The target is the response regulator SaeR.

Target sequence: MPRVLVVDDDPMVCVAIEVCLQRQGFEVTVADGGESGMRALDNDIFDVMLVDVFMPHMRGFEAIRVFHERAPDIPVIAMSGYAFANADRAPDFLRMTIELGASACLRKPFTPQALIAAVNECIAKSAPSARLSK

Starting minibinder sequence: SYINPTLNKIFSLVQNAKMIKELKEMIEESDDDEDNEKLLKELEKRRKEIKKQAEEVKKTANLDSEEQKILDALLKRL

Folding the sequences together gives this model.
Amino acid sequence: MPRVLVVDDDPMVCVAIEVCLQRQGFEVTVADGGESGMRALDNDIFDVMLVDVFMPHMRGFEAIRVFHERAPDIPVIAMSGYAFANADRAPDFLRMTIELGASACLRKPFTPQALIAAVNECIAKSAPSARLSK
Amino acid sequence: SYINPTLNKIFSLVQNAKMIKELKEMIEESDDDEDNEKLLKELEKRRKEIKKQAEEVKKTANLDSEEQKILDALLKRL
């Protein structure tokens, strides 16, 4: 069963993502910030991480770099907040998250379909050959 | 992978409510108020619209227990 770490300081966003992914057969762990996200990585193994770039005390693209450096084999999906919803700044956000090691980026508000697709793509690219059908 | 239209709507409402809260906090941390009061009023209008949409979903949709819990929590905060 694929395992997903969700790092977002809003508990309702975390619950909504958790419900969505659990219905697709994922095992989900939620973390409410950078520190609890790092503790989760210390204690468990994950197939993909969803990391919010708009969290207090670990803001912006630095969060992406920190999580990717801590677990470079686990794909990171960056979740953008309101500050990057401006269309003129969207290309800069995507470029910066990829340069910092993110495997994909989801702009809020994203659909459940976009979420599931991004998670499946990241897992498929990094999956050991024995985990899913080839 | 079927994605139920009700979950789609709830997912959108939760994220938009979070984005409005974040923007309000950013504006309130700025102490320059010339356009900030107009912007805060616009964000309050958007919050009320999200609340109205959430109430409509609760009233008209066939919600499962998880969806109902999310929507109730959202309405309590809005």

All structures and binding changes described here are computational predictions, not laboratory observations.

What happens with E22L, in the binder's first helix?

Prediction: Predicted affinity is about the same. The starting design cannot be placed reliably on the target, so there are no earlier contacts to compare. The new leucine rests against target T111, but the starting design remains the parent on which variants are built.

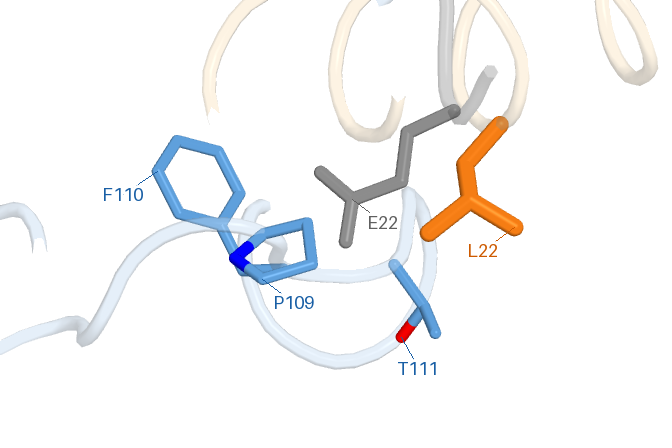
E22L near target P109, F110 and T111, with the old binder laid onto the new pose (old side chain gray, new orange, target residues blue). Each close-up shows one of several predicted models, with close polar atoms joined by dashes; a bond that most other predictions lack is treated as absent in the text.

What does N16H, also in the first helix, do?

Prediction: Predicted affinity is much higher, and this variant becomes the parent. The binder now has a defined position, with H16 against target P109. Flat rings often stack well on proline, which may explain the advantage over asparagine.

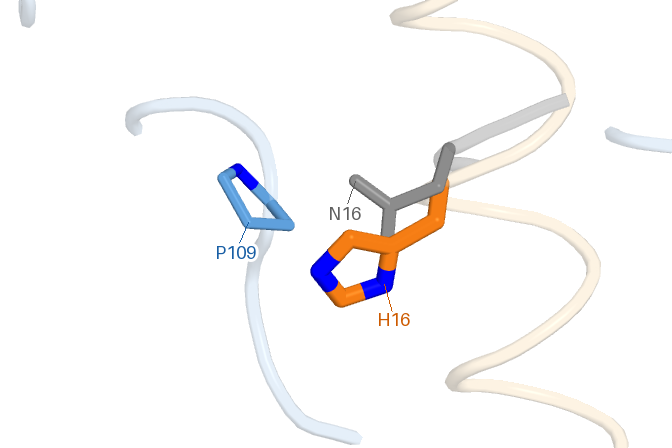
N16H beside target P109.

How does F11K, in the same helix, fare?

Prediction: Predicted affinity is much lower. Binder F11 sits among target A16, I17, C20, F110, T111, P112 and L115, whereas the lysine variant has no dependable placement. This largely nonpolar pocket probably welcomes an aromatic ring and penalizes a buried charge.

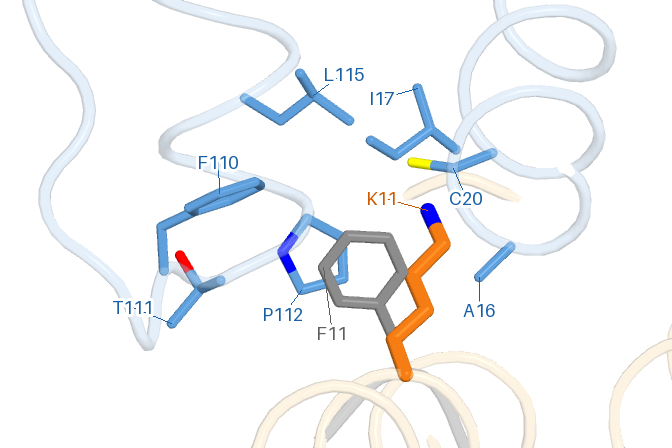
F11K laid onto the parent's pose, among target A16, I17, C20, F110, T111, P112 and L115.

What about D64Q, in a binder loop?

Prediction: This variant has lower predicted affinity. The aspartate's salt bridge to target R23 becomes a hydrogen bond, suggesting that the negative charge matters. Binder S1, V14 and A17 also lose their respective contacts with target Q24, A16 and M12.

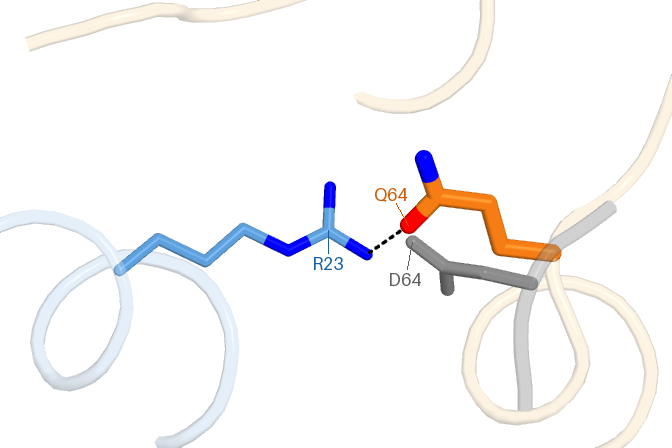
D64Q beside target R23.

What comes of I3Y/Q15F/K18H, in the opening loop and first helix?

Prediction: Predicted affinity hardly moves, and the parent stays. Binder position 3 leaves target P112 and I116 and only grazes Q113. Binder F15 loses glutamine's hydrogen bond to the target F110 backbone but adds packing against V13 and K108. Binder H18 replaces salt bridges to target D8, D9, D10 and D52 with hydrogen bonds to D10 and K108, and removes a positive charge near K108. Gains and losses may cancel.

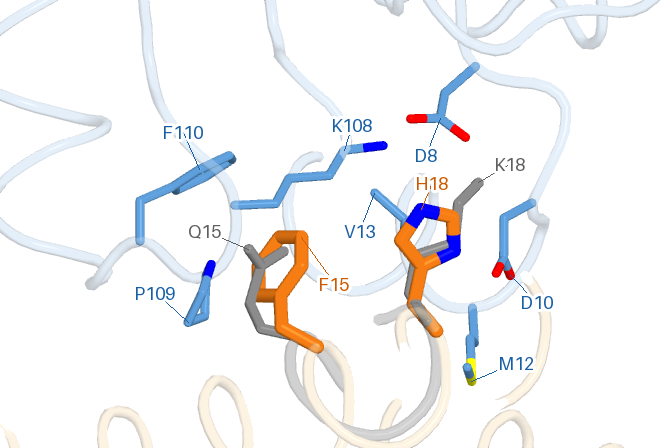
K18H and Q15F with target D8, D10, M12, V13, K108, P109 and F110.

How does the binder respond to Q15R/D64S/E66W?

Prediction: Predicted affinity is far lower, and the binding position becomes uncertain. In the parent, Q15 hydrogen-bonds to the target F110 backbone, while D64 and third-helix E66 both pair with target R23. Removing both acids plausibly hurts, though the loss cannot be assigned to one substitution.

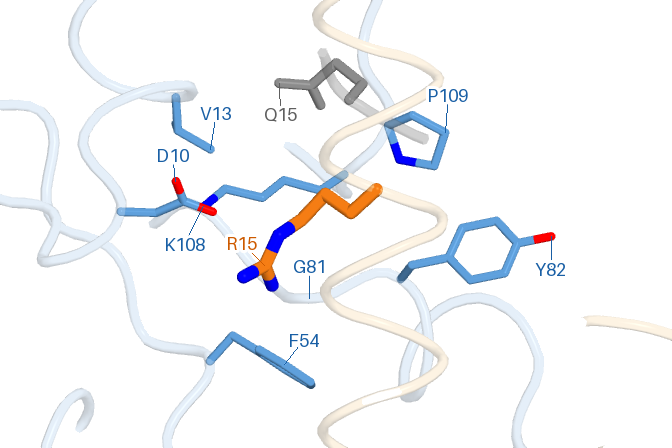
Q15R with target D10, V13, F54, G81, Y82, K108 and P109.

What follows from L23Y, in the first helix?

Prediction: Predicted affinity is essentially unchanged, so leucine stays. Either side chain lies against target Y82, and the aromatic ring finds no new partner.

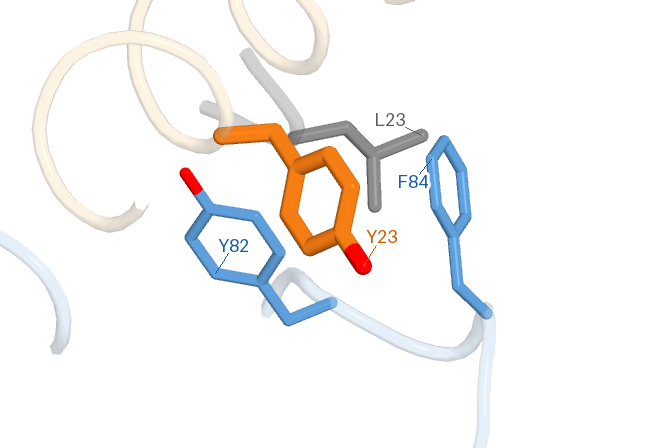
L23Y near target Y82 and F84.

What does R77W do at the end of the third helix?

Prediction: Predicted affinity is higher, making this the new parent. Arginine bridges to target D10 and lies against M12, whereas tryptophan only brushes M12. Binder K21 gains a salt bridge to target D10, perhaps compensating, while binder L74 loses contact with target M12. These contacts do not clearly explain the gain.

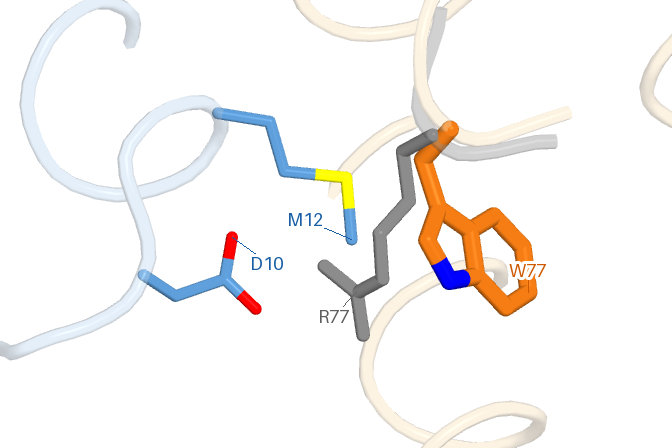
R77W with target D10 and M12.

What about S1G/I3F/S12Y, near the binder's N-terminus?

Prediction: Predicted affinity is much lower. Binder position 1 loses its hydrogen bond to target Q24, and position 3 shifts from target P112 and I116 to Q113. Position 12 has no lasting contact before or after. Binder F11, V14 and A17 also lose some packing, so the first helix may sit less snugly.

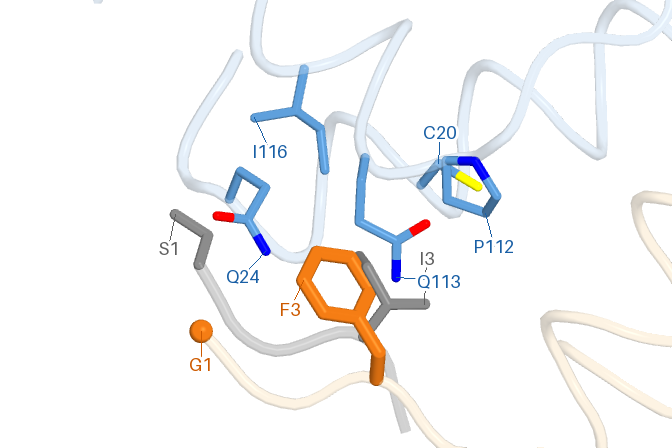
I3F and S1G with target C20, Q24, P112, Q113 and I116.

How does L7P/K18L/E22A, all in the first helix, turn out?

Prediction: The variant has far lower predicted affinity and no trustworthy placement. In the parent, L7 leans on target R23, while binder K18 and E22 form salt bridges to target D10 and K108, respectively. Proline can disrupt a helix, and the other substitutions remove paired charges, so any could contribute.

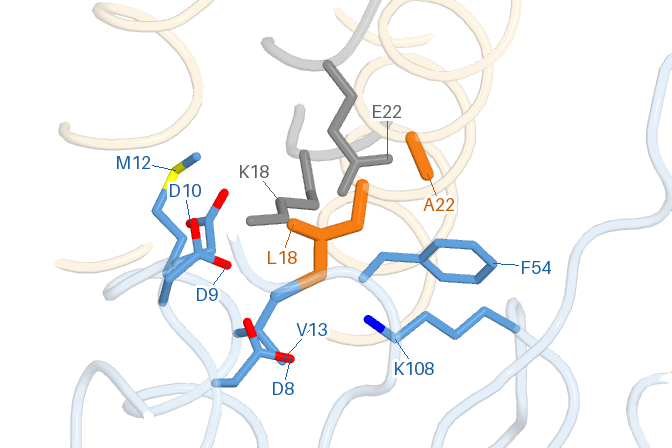
K18L and E22A with target D8, D9, D10, M12, V13, F54 and K108.

What does S12Y do alone?

Prediction: Predicted affinity stays level, and the parent is kept. Neither serine nor tyrosine engages the target consistently. This points toward S1G, I3F or both as the source of the loss in S1G/I3F/S12Y.

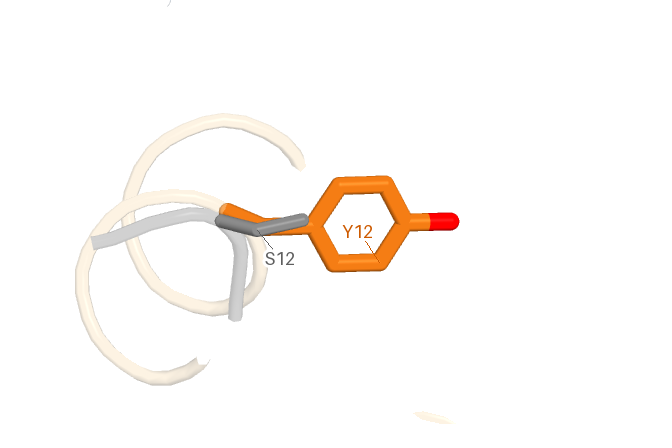
S12Y, with no target residue near enough to draw.

And S1G/I3F/M26K, in the opening loop and first helix?

Prediction: Predicted affinity is much lower. The hydrogen bond to target Q24 again disappears, binder F3 moves to target Q113, and binder F11 loses target L115. Position 26 trades packing against target Y82 for a faint contact with A83. The repeated loop substitutions look responsible, although I3Y/Q15F/K18H loses similar loop contacts at no net cost, so those contacts are an incomplete explanation.

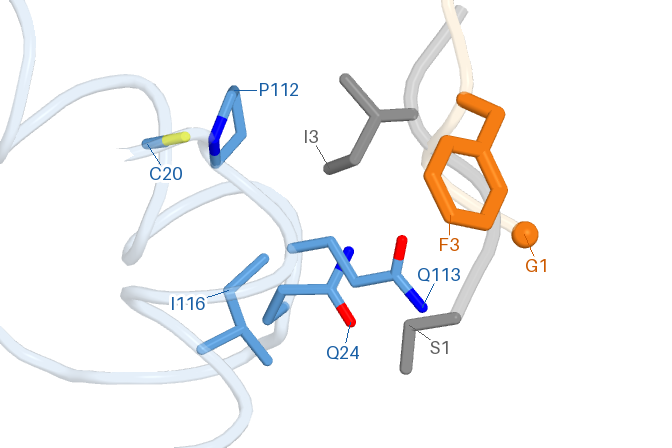
I3F and S1G near target C20, Q24, P112, Q113 and I116.

What is the effect of K18R/K21Q/A73R, across the first and third helices?

Prediction: Predicted affinity comes out far lower. Binder R18 keeps the salt bridge to target D10, but Q21 loses it, and binder E22 no longer pairs with target K108. Position 73 still touches target M12, while binder V14 and A17 lose packing. Weaker charge pairing, added bulk or both may be at work.

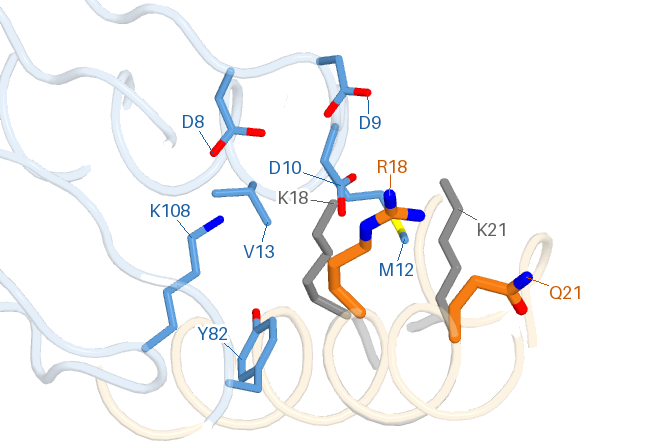
K18R and K21Q with target D8, D9, D10, M12, V13, Y82 and K108.

How does N8Q/M19Q/I20V, in the first helix, fare?

Prediction: Predicted affinity is higher, and all three substitutions pass into the parent. Where binder N8 skims target P112 and Q113, the longer glutamine hydrogen-bonds to Q113. Position 19 gains a light touch on target Y82, and position 20 remains without a stable contact. The new hydrogen bond is a plausible contributor, but no variant isolates it.

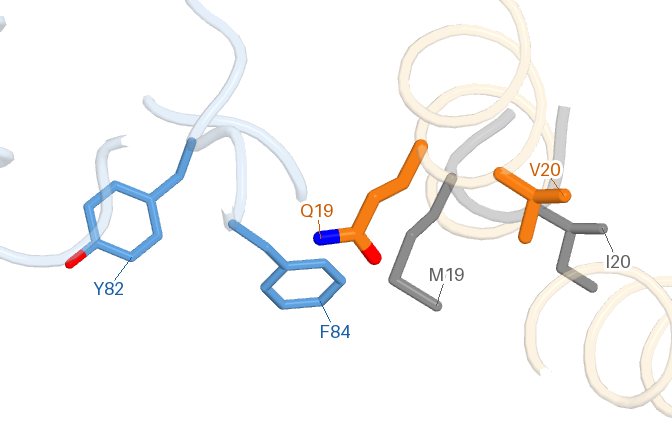
M19Q and I20V near target Y82 and F84.

What does A73R do alone?

Prediction: Predicted affinity is much lower. Alanine fits against target M12, whereas arginine lies against V15 and binder L74 takes up contact with target M12. This nonpolar spot probably suits a small side chain better than a long, charged one. A73R could therefore account for much of the loss in K18R/K21Q/A73R.

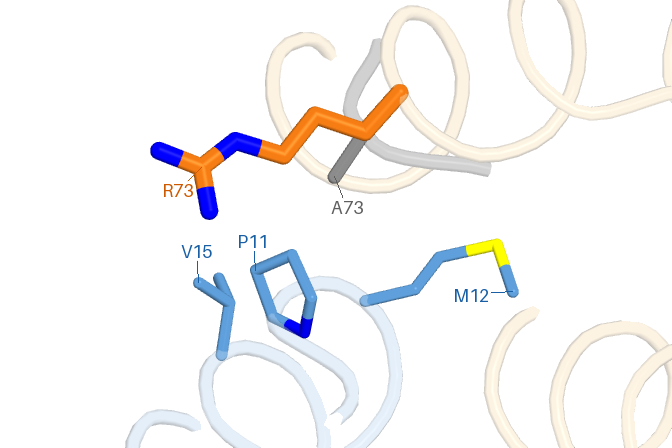
A73R with target P11, M12 and V15.

And M26K by itself?

Prediction: There is little change in predicted affinity, so methionine stays. Packing shifts from target A83 to F84, perhaps through lysine's hydrocarbon stem. Although the parent differs, this strengthens the case against the S1G/I3F pair.

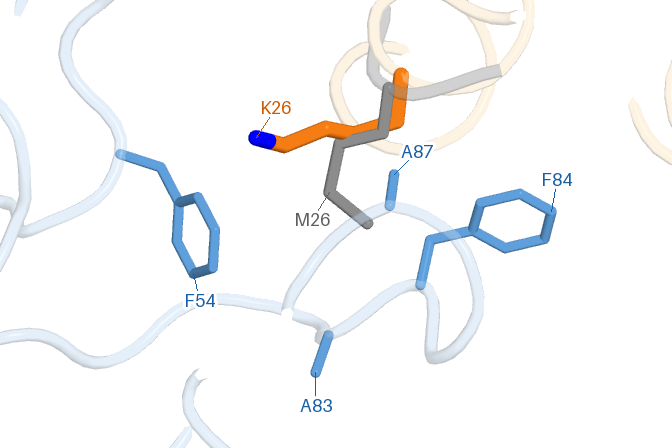
M26K with target F54, A83, F84 and A87.

What happens with I70V, in the third helix?

Prediction: Predicted affinity is similar, and the parent stands. Valine is one carbon smaller but still covers target V15, A16 and V19, which apparently accept either branched side chain.

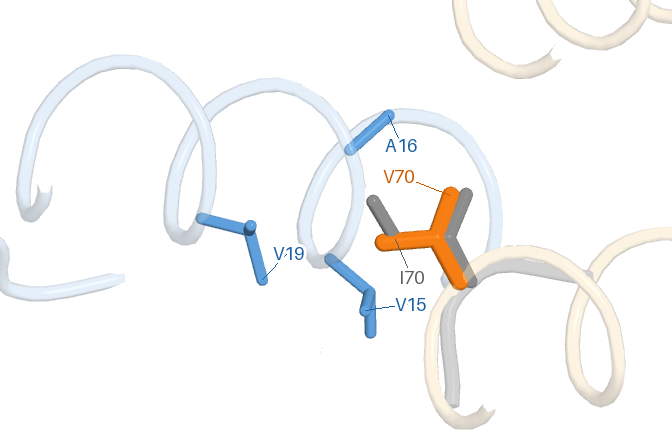
I70V against target V15, A16 and V19.

What comes of E22R/L40V/V57I, in the first and second helices?

Prediction: Predicted affinity is far lower. Binder position 22 stays against target F54 but switches its salt bridge from K108 to D9, while binder K18 and K21 both lose their bridges to target D10. The charge reversal may upset this network. Positions 40 and 57 make no persistent target contact, though their substitutions could affect the binder's fold.

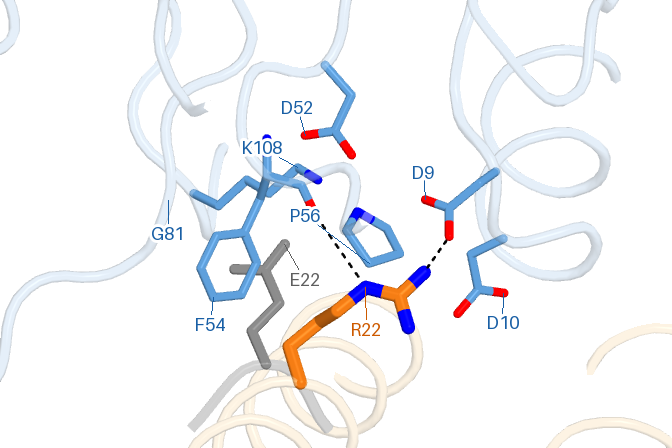
E22R with target D9, D10, D52, F54, P56, G81 and K108.

How does L7F, early in the first helix, turn out?

Prediction: Predicted affinity is about the same, so leucine is retained. Phenylalanine exchanges contact with target R23 for V19, C20 and P112, while binder M26 loses target A83. The added nonpolar contact brings no evident net benefit.

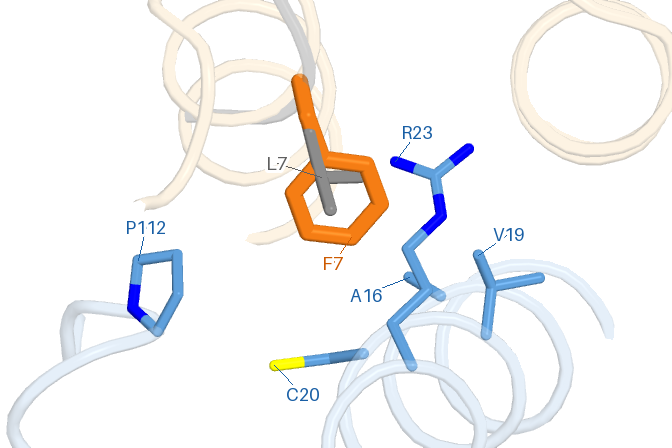
L7F with target A16, V19, C20, R23 and P112.

Which design is best overall?

It carries N8Q/N16H/M19Q/I20V/R77W, with much higher predicted affinity than the starting design and a confidently modelled interface.

Final sequence: SYINPTLQKIFSLVQHAKQVKELKEMIEESDDDEDNEKLLKELEKRRKEIKKQAEEVKKTANLDSEEQKILDALLKWL

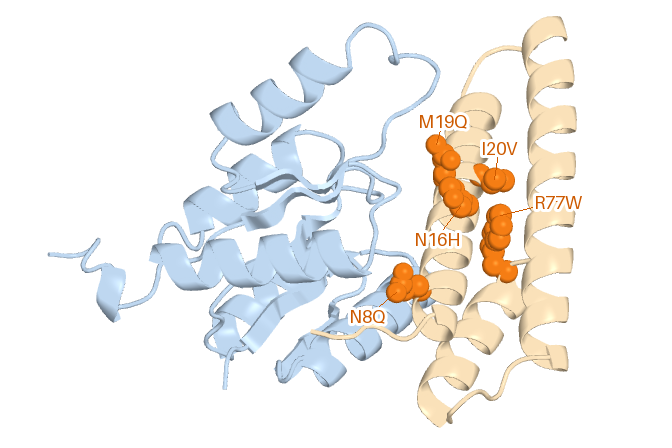
The final complex, with the target pale blue, the binder pale orange and side chains that differ from the start as orange spheres.

What does SaeR want from a binder?

The predictions favor an interface carried by the binder's first and third helices. On the first, aromatic F11 fills the target's nonpolar pocket, and H16, the clearest single gain, lies against target P109. Binder glutamines 8 and 15 supply hydrogen bonds. Binder K18 and K21 meet the acidic patch around target D10, while binder E22 pairs with target K108.

In and near the third helix, they favor acidic side chains at binder positions 64, 66 and 67 around target R23, a branched nonpolar residue at 70, small alanine at 73 and tryptophan over arginine at 77. Binder positions 7, 12, 23 and 26 tolerate the single substitutions tried.

They argue against lysine at binder position 11, arginine at 73 and removing the charge at 64. On evidence from combined substitutions only, they also discourage S1G/I3F, proline in the first helix and reversing the charge at 22.